The binder, an antibody Fv, covers a surface of β-strands and an adjoining helix on 8-oxo-dGTP diphosphatase from Alphaproteobacteria, where hydrophobic side chains lie among charged ones. All structures and binding effects described here are computed, not measured.

Target: MKIVGTAIIADKEGRILIGQRPEGKDLAGLWEFPGGKQEAGETVEQCIVREIREELGVCCRVGNFLMSTSKAYPHGEFKLMFYRAELDGTAEPQPLVHQELRWVRPEELAQYAFPPADVEIINFLRGTPEN

Starting design: VH: QVQLQESGAELVRPGASVKLSCKASGYDITDNQINWVKQRPGQGLEWIGNIDPFFGIINYNQKFKDKATLTVDKSSNTAYIQLSSPTSEDSAVYYCTRSTAFGLYWGQGTTLTVSA VL: DIQLTQSPALMSASPGEKVTMTCSASSSVSFMYWYQQKPRSSPKPWIYLTSNLASGVPARFSGSGSGTSYSLTISSMEAEDAATYYCQQDKNNVLTFGGGTKLELK

Here is the predicted structure of the unmutated complex.
């Protein structure tokens, strides 16, 4: 089973960074959380740091584990592992691979189309109405 | 060493609100979701709810929504569960757990006895 | 909520026997977790993300399954394996546990 490390990057105001998948890729035009496939010899946290540098041009500090989910593909199963992360420093993330980046409030996540694999983390981030 | 240290055994009268504590040591309590789990004598495990101390999100098992209140005090690195109007049905061991990528890690449990 | 049904509720095995217990979910889940609990002790992580052994768990244990059907297997029973085993799922951040399988040494 392959591992995908995924970052839930939150700012001080609790907004979450999302990126729009570019045209010409699978699920083009859908929104996603930054991340990618784990490579041999790295932890999931190291995978997230590398992917954020590659995709956003910034450094991040990986925080707590949030949840896991799986997605079946014709070639096998992927484990999606979601971690909280913070950007390290004051540099603005750049859309190096995404069509667009947005900082969104958790309650606004429902306004964006995400892949089915993100349903659980979306529901978590939107929270229970009665906190 | 990373640990969850729960408060000691409690004996309470029916109806008297009770608050059980779960102190995190060796890590910052905001680094994991905290779950509470009930186990009656000789019975299975029942999830009460969890709290994400970083996002401030609380999720309850509907069975316990009117019974339990989950809180965290970040300054003391401690999670709490408050049980309202306890009855004999609330007599149980209460565990706090932290959610990790490797599953749940458990405190030692607190025995609550609600006297008849 | 997703109900988890463990089977059997109670079983016995002699040293060296293969042991298999099951956990059925009322609807599809992504992963199954397993915990071992001995009397007067907290549950311990045993298997995570369906098939990975927790730290310190003997290699004779294995986990498998997908969708609604999951199992825990001991390839060769040992006396120390006598315990109650609980399965757990966390879909949509709502946790449920199975009722437990009590494994006794015969």
């Amino acid at each position: 089973m392959k591992i995908v490390g995924t970052a839930i990057i939150a700012d001080k105001e609790g907004r979450i960074l999302i990126g729009q998948r570019p045209e010409g890729k699978d699920l083009a035009g859908l929104w996603e959380f930054p991340g990618g496939k784990q490579e041999a010899g790295e932890t999931v946290e190291q995978c997230i740091v590398r992917e954020i540098r590659e995709e956003l041009g910034v450094c991040c500090r990986v925080g707590n584990f949030l949840m896991s989910t799986s997605k079946a593909y014709p070639h096998g199963e992927f484990k999606l592992m979601f971690y909280r992360a913070e950007l390290d420093g004051t540099a603005e993330p750049q859309p190096l691979v995404h069509q667009e980046l947005r900082w969104v409030r958790p309650e606004e996540l429902a306004q964006y189309a995400f892949p089915p694999a993100d349903v659980e983390i979306i529901n978590f981030l939107r929270g229970t109405p009665e906190n | 060493q990373v640990q969850l240290q729960e408060s000691g055994a409690e004996l309470v009268r029916p109806g008297a609100s009770v608050k059980l504590s779960c102190k995190a040591s060796g890590y910052d309590i905001t680094d994991n979701q905290i779950n509470w789990v009930k186990q009656r004598p000789g019975q299975g495990l029942e999830w009460i709810g969890n709290i994400d101390p970083f996002f401030g999100i609380i999720n309850y098992n509907q069975k316990f929504k009117d019974k339990a209140t989950l809180t965290v005090d970040k300054s003391s690195n401690t999670a709490y569960i408050q049980l309202s109007s306890p009855t004999s049905e609330d007599s149980a061991v209460y565990y706090c757990t932290r959610s990790t990528a490797f599953g749940l890690y458990w405190g030692q449990g607190t025995t609550l006895t609600v006297s008849a | 909520d997703i109900q988890l049904t463990q089977s059997p509720a109670l079983m016995s095995a002699s040293p060296g026997e293969k042991v298999t217990m099951t956990c059925s979910a009322s609807s599809s889940v992504s992963f199954m977790y397993w915990y071992q609990q001995k009397p007067r002790s907290s549950p311990k992580p045993w298997i995570y993300l369906t098939s990975n052994l927790a730290s310190g768990v003997p290699a004779r244990f294995s986990g498998s399954g997908s969708g609604t059907s999951y199992s825990l297997t001991i390839s060769s029973m040992e006396a120390e394996d006598a315990a109650t085993y609980y399965c757990q799922q966390d879909k949509n951040n709502v946790l449920t546990f199975g009722g437990g399988t009590k494994l006794e040494l015969k």

Numbering is sequential along each chain. Binder residues are marked HC (heavy chain) or LC (light chain), and unmarked residues belong to the target.

The first variant combines LC F31I and LC N92L. LC F31 lies across S68, T69, S70 and K79, while LC N92 rests against E120 and forms a backbone hydrogen bond with it. The variant is a much poorer predicted binder than the start. It cannot be placed reliably on the target, so contacts cannot show which substitution is responsible.

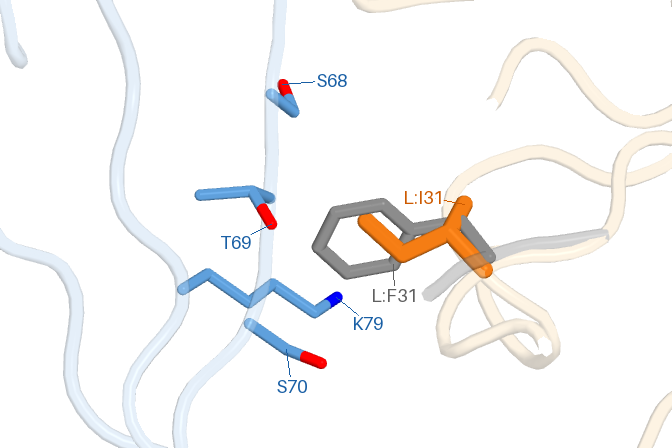
LC F31I, laid onto the starting pose near S68, T69, S70 and K79, with the old side chain gray, the new one orange and target residues blue. Dashes in these pictures mark polar contacts in a single prediction; the text goes by what most predictions agree on, which may be fewer bonds.

LC N92D alone changes the asparagine that meets E120. This too is a much poorer predicted binder, with no dependable placement. Repulsion between the new carboxylate and E120 is a plausible cause.

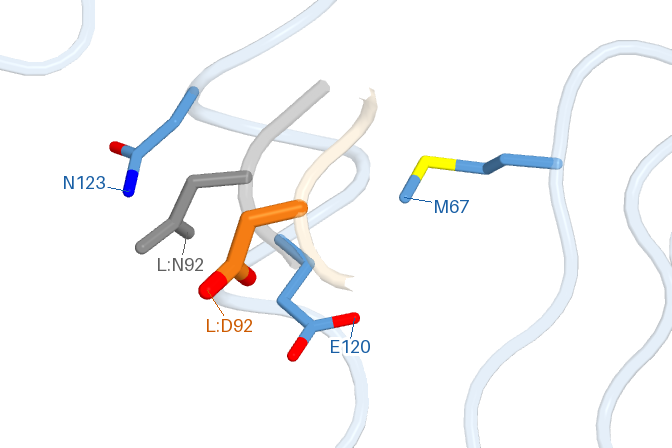
LC N92D beside M67, E120 and N123.

HC S99T alters a CDR-H3 serine that has no lasting target contact. The result is a better predicted binder and becomes the current lead. Threonine reaches F65, probably using its extra methyl group to meet the ring.

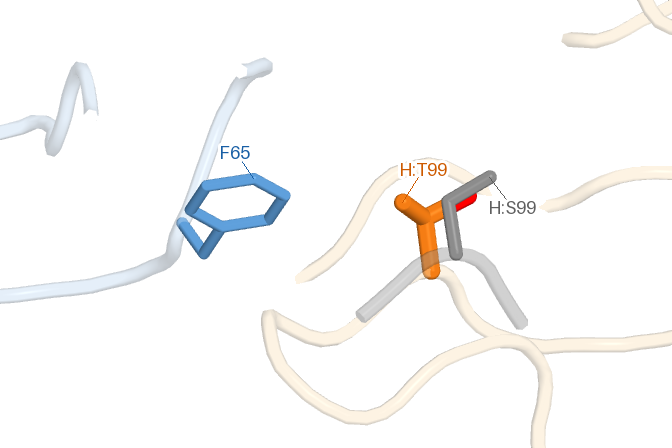
HC S99T beside F65.

HC Q33I and HC A101E come next. The glutamine hydrogen-bonds to the L66 backbone and touches F124, and the alanine lies against F65. Predicted binding is about unchanged, and neither is kept. Isoleucine contacts L66 and F124, while glutamate retains F65 and hydrogen-bonds to Y83 but sits near the like-charged E45. HC F55 also trades L66 and F124 for I8, so gains and losses may cancel.

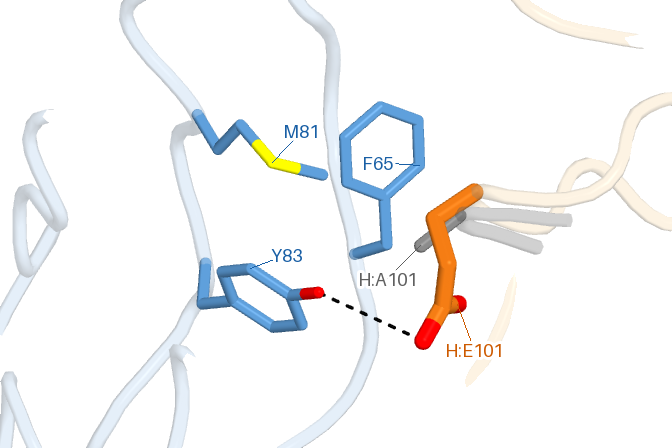
HC A101E with F65, M81 and Y83.

HC N32D changes a residue that grazes N64, and HC T99S reverts the threonine on F65. Together they give a much poorer predicted binder. Aspartate still only grazes N64, serine loses F65, and HC I57 leaves F124. The lost hydrophobic contacts probably contribute.

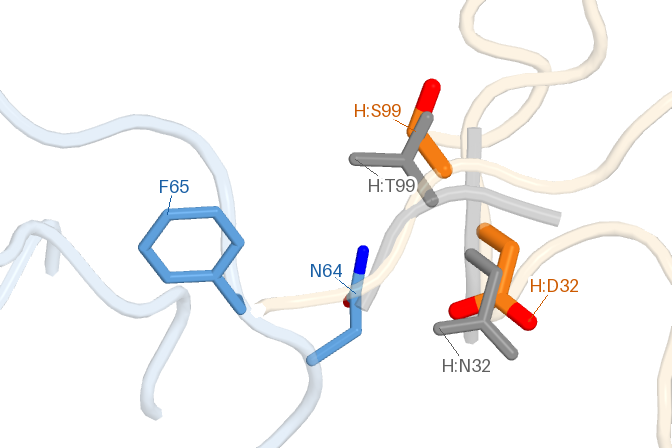
HC N32D and HC T99S near N64 and F65.

HC N32D, at the edge of N64, is then paired with HC F55W, whose original CDR-H2 ring touches L66, R84, F124 and L125. This variant is a better predicted binder, and both substitutions enter the current lead. Tryptophan gives up F124 but adds I8, G14 and I16, with a hydrogen bond to the G14 backbone. Since the aspartate gains no contact, the larger indole and its NH donor are the likelier cause.

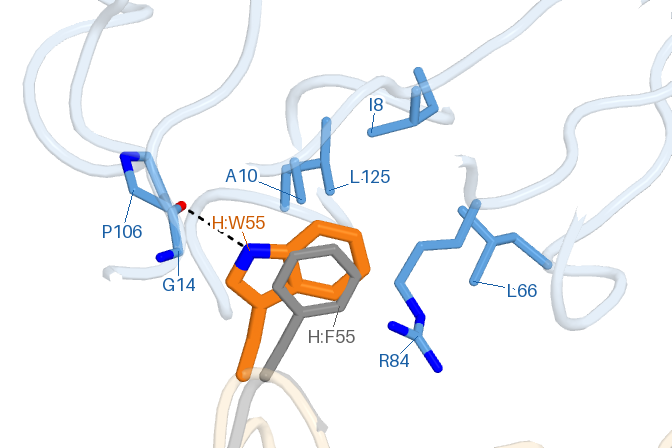
HC F55W among I8, A10, G14, L66, R84, P106 and L125.

HC Q33I again replaces the glutamine at L66 and F124, now alongside LC N52D, at a position without a persistent contact. The pair makes a better predicted binder and is carried forward. Isoleucine exchanges the hydrogen bond for nonpolar contact with L66, keeping F124, and aspartate forms a salt bridge with K79. Both suit their surroundings, and either could account for the gain.

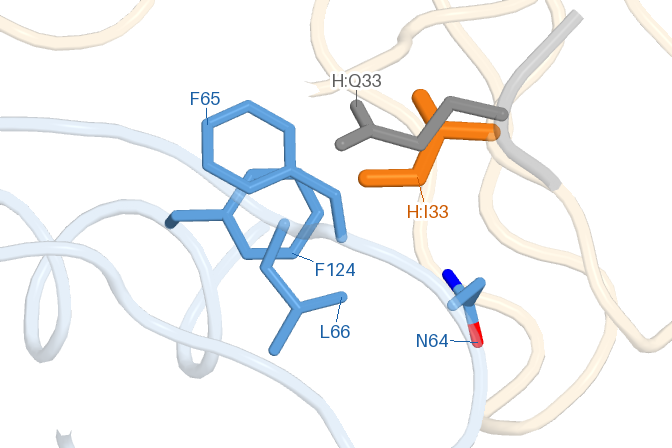
HC Q33I with N64, F65, L66 and F124.

The next variant carries HC I58L, HC T99G and LC S30T. In the current lead, HC I58 pairs backbone to backbone with T128 and touches E130, HC T99 meets F65, and LC S30 touches T69 and hydrogen-bonds to S70. It is a poorer predicted binder. Leucine and glycine only brush the target, and threonine touches T69 and S70 without the hydrogen bond. Several small losses may add up.

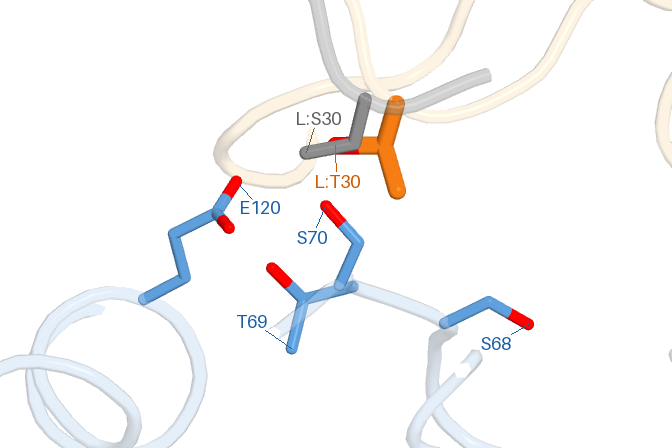
LC S30T near S68, T69, S70 and E120.

HC F54L and HC W55F shrink adjacent aromatics, the first lying on A10 and R84, the second filling the site around I8, G14 and I16. A much poorer predicted binder results. Leucine keeps only R84, phenylalanine touches only L66, F124 and L125, and the loop's backbone bonds to T128 and E130 disappear. The large rings may help seat all of CDR-H2.

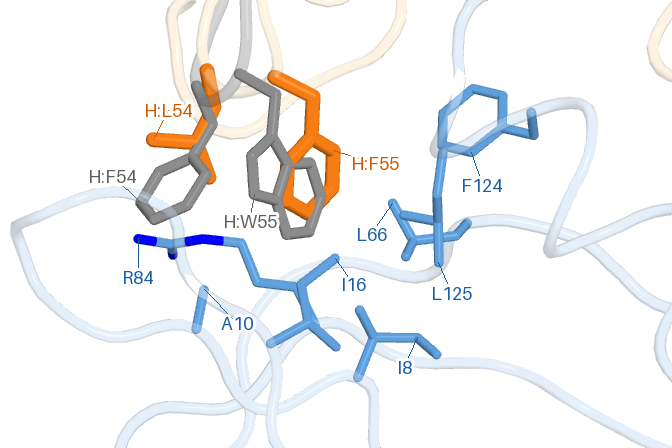
HC F54L and HC W55F with I8, A10, I16, L66, R84, F124 and L125.

HC W55F, removing the indole bonded to G14, is next combined with HC A101P, at the alanine on F65. This is a poorer predicted binder than the current lead. Proline preserves the F65 contact, whereas phenylalanine loses I8, A10, G14 and I16, which suggests that the smaller ring is the main cost.

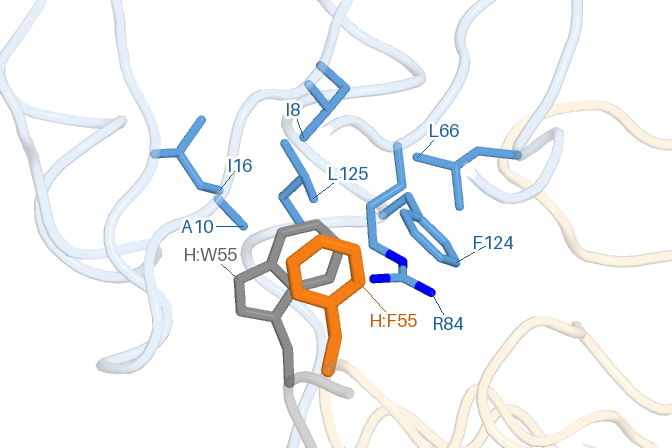
HC W55F among I8, A10, I16, L66, R84, F124 and L125.

HC F54E replaces the ring on A10 and R84, and HC T100V changes a residue that skims F65. The variant is a much poorer predicted binder. Valine remains marginal. Glutamate forms a salt bridge with R84 but lies near E86, while HC D31 loses its own bridge to R84 and HC W55 loses G14. The added charge seems to displace existing interactions.

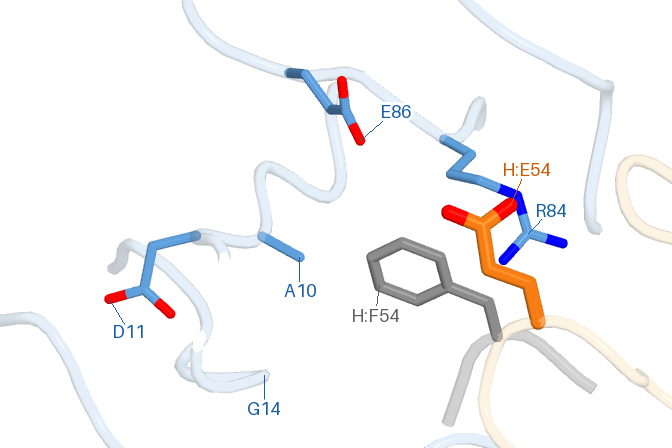
HC F54E near A10, D11, G14, R84 and E86.

HC I33Q and HC W55F revert the isoleucine on L66 and F124 and the tryptophan reaching I8, A10, G14 and I16. The double reversion is a poorer predicted binder. Glutamine recovers its bond to the L66 backbone, but this apparently cannot offset phenylalanine's shorter reach and lack of a hydrogen-bond donor.

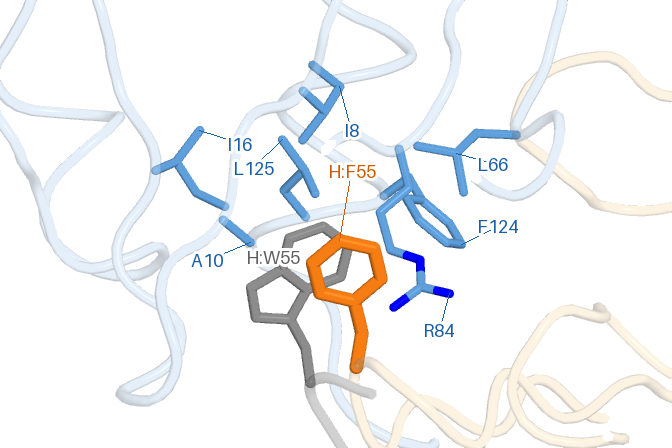
HC W55F with I8, A10, I16, L66, R84, F124 and L125.

LC F31Y, LC Y33I and LC N93D change, respectively, the ring spanning S68 to S70 and K79, a tyrosine grazing S68, and an asparagine on F124. They yield a poorer predicted binder. The new tyrosine keeps only S68 and K79, and isoleucine makes no stable contact. Aspartate stays on F124, but neighboring LC N92 loses its bond to E120. Looser contact along both strand and helix is a likely explanation.

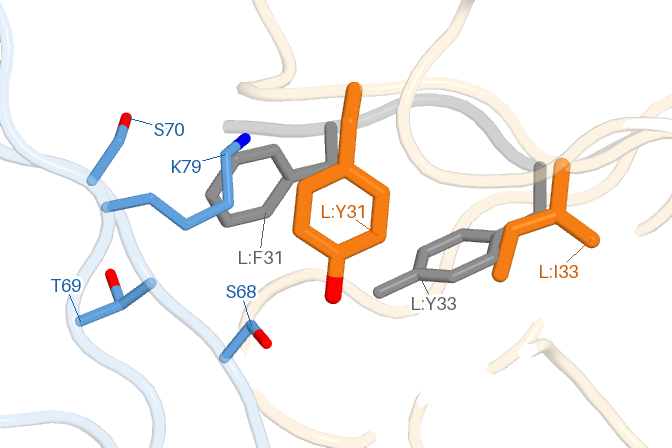
LC F31Y and LC Y33I beside S68, T69, S70 and K79.

HC T30R and HC D31E alter a threonine that brushes R84 and the aspartate that salt-bridges to it. The variant is a comparable predicted binder and is not retained. Arginine makes a backbone hydrogen bond to R84, while glutamate bridges to R61 instead and makes a backbone bond to N64. Loss of the CDR-H2 bonds to T128 and E130 may offset these gains.

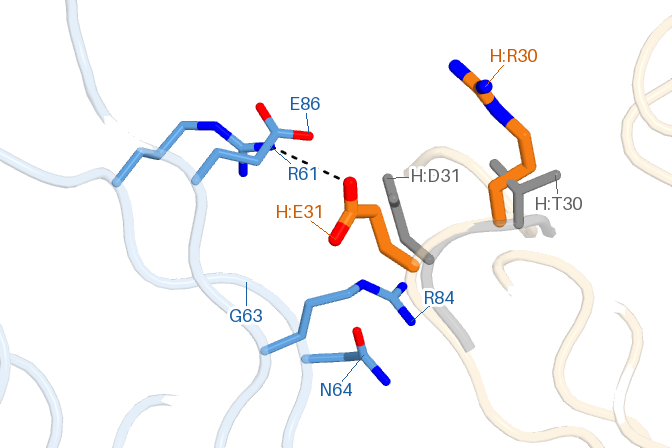
HC T30R and HC D31E near R61, G63, N64, R84 and E86.

HC A101E, LC N93G and LC V94R replace the alanine on F65, the asparagine on F124 and a valine with no regular contact. This is a better predicted binder and becomes the current lead. Glutamate touches F65 and M81 and hydrogen-bonds to Y83, though E45 is again close. Glycine and arginine contribute little direct contact, yet LC K91 now meets E120, LC N92 bonds to N123, and LC S30 bonds to the S70 backbone. Glycine may let CDR-L3 settle against the helix, but no single substitution can be credited.

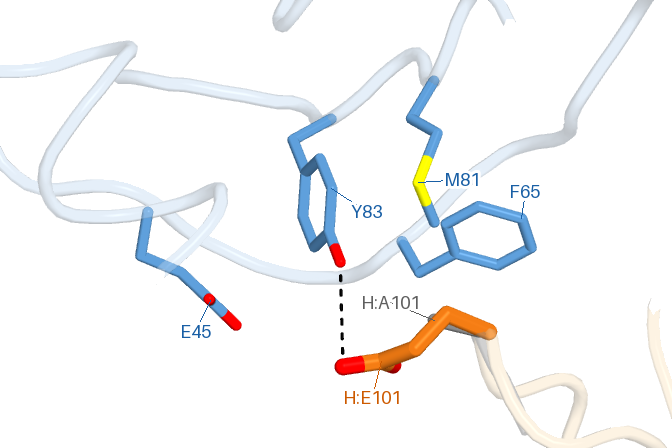
HC A101E with E45, F65, M81 and Y83.

This variant is the best overall, a much better predicted binder than the start, with a confidently modelled interface. It carries HC N32D, HC Q33I, HC F55W, HC S99T, HC A101E, LC N52D, LC N93G and LC V94R.

Final design: VH: QVQLQESGAELVRPGASVKLSCKASGYDITDDIINWVKQRPGQGLEWIGNIDPFWGIINYNQKFKDKATLTVDKSSNTAYIQLSSPTSEDSAVYYCTRTTEFGLYWGQGTTLTVSA VL: DIQLTQSPALMSASPGEKVTMTCSASSSVSFMYWYQQKPRSSPKPWIYLTSDLASGVPARFSGSGSGTSYSLTISSMEAEDAATYYCQQDKNGRLTFGGGTKLELK

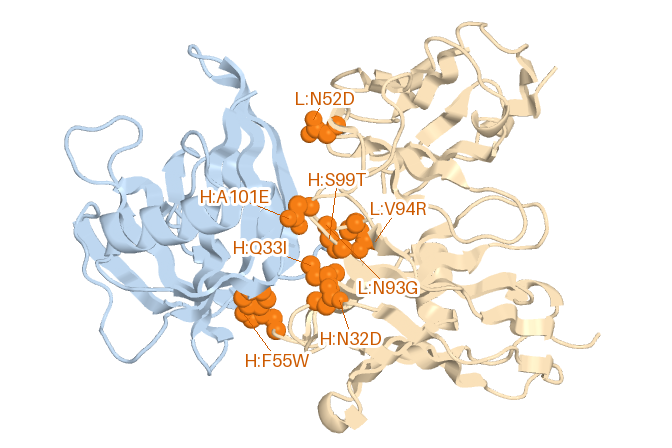
The final complex, with the target pale blue, the binder pale orange and side chains that differ from the start as orange spheres.

The predictions favor a hydrophobic center: tryptophan at HC 55 reaching I8, I16 and the G14 backbone, phenylalanine at HC 54 over A10 and R84, isoleucine at HC 33 against L66 and F124, and threonine at HC 99 on F65. Around it they favor aspartates at HC 31 and LC 52 opposite R84 and K79, phenylalanine at LC 31 along S68 to S70, and neutral asparagine at LC 92 by E120 and N123. Glutamate at HC 101 is accommodated beside Y83. They disfavor an acid at LC 92 and, on the evidence of combined substitutions, an acid at HC 54, smaller side chains at HC 54, HC 55 or HC 99, and isoleucine or tyrosine at LC 31.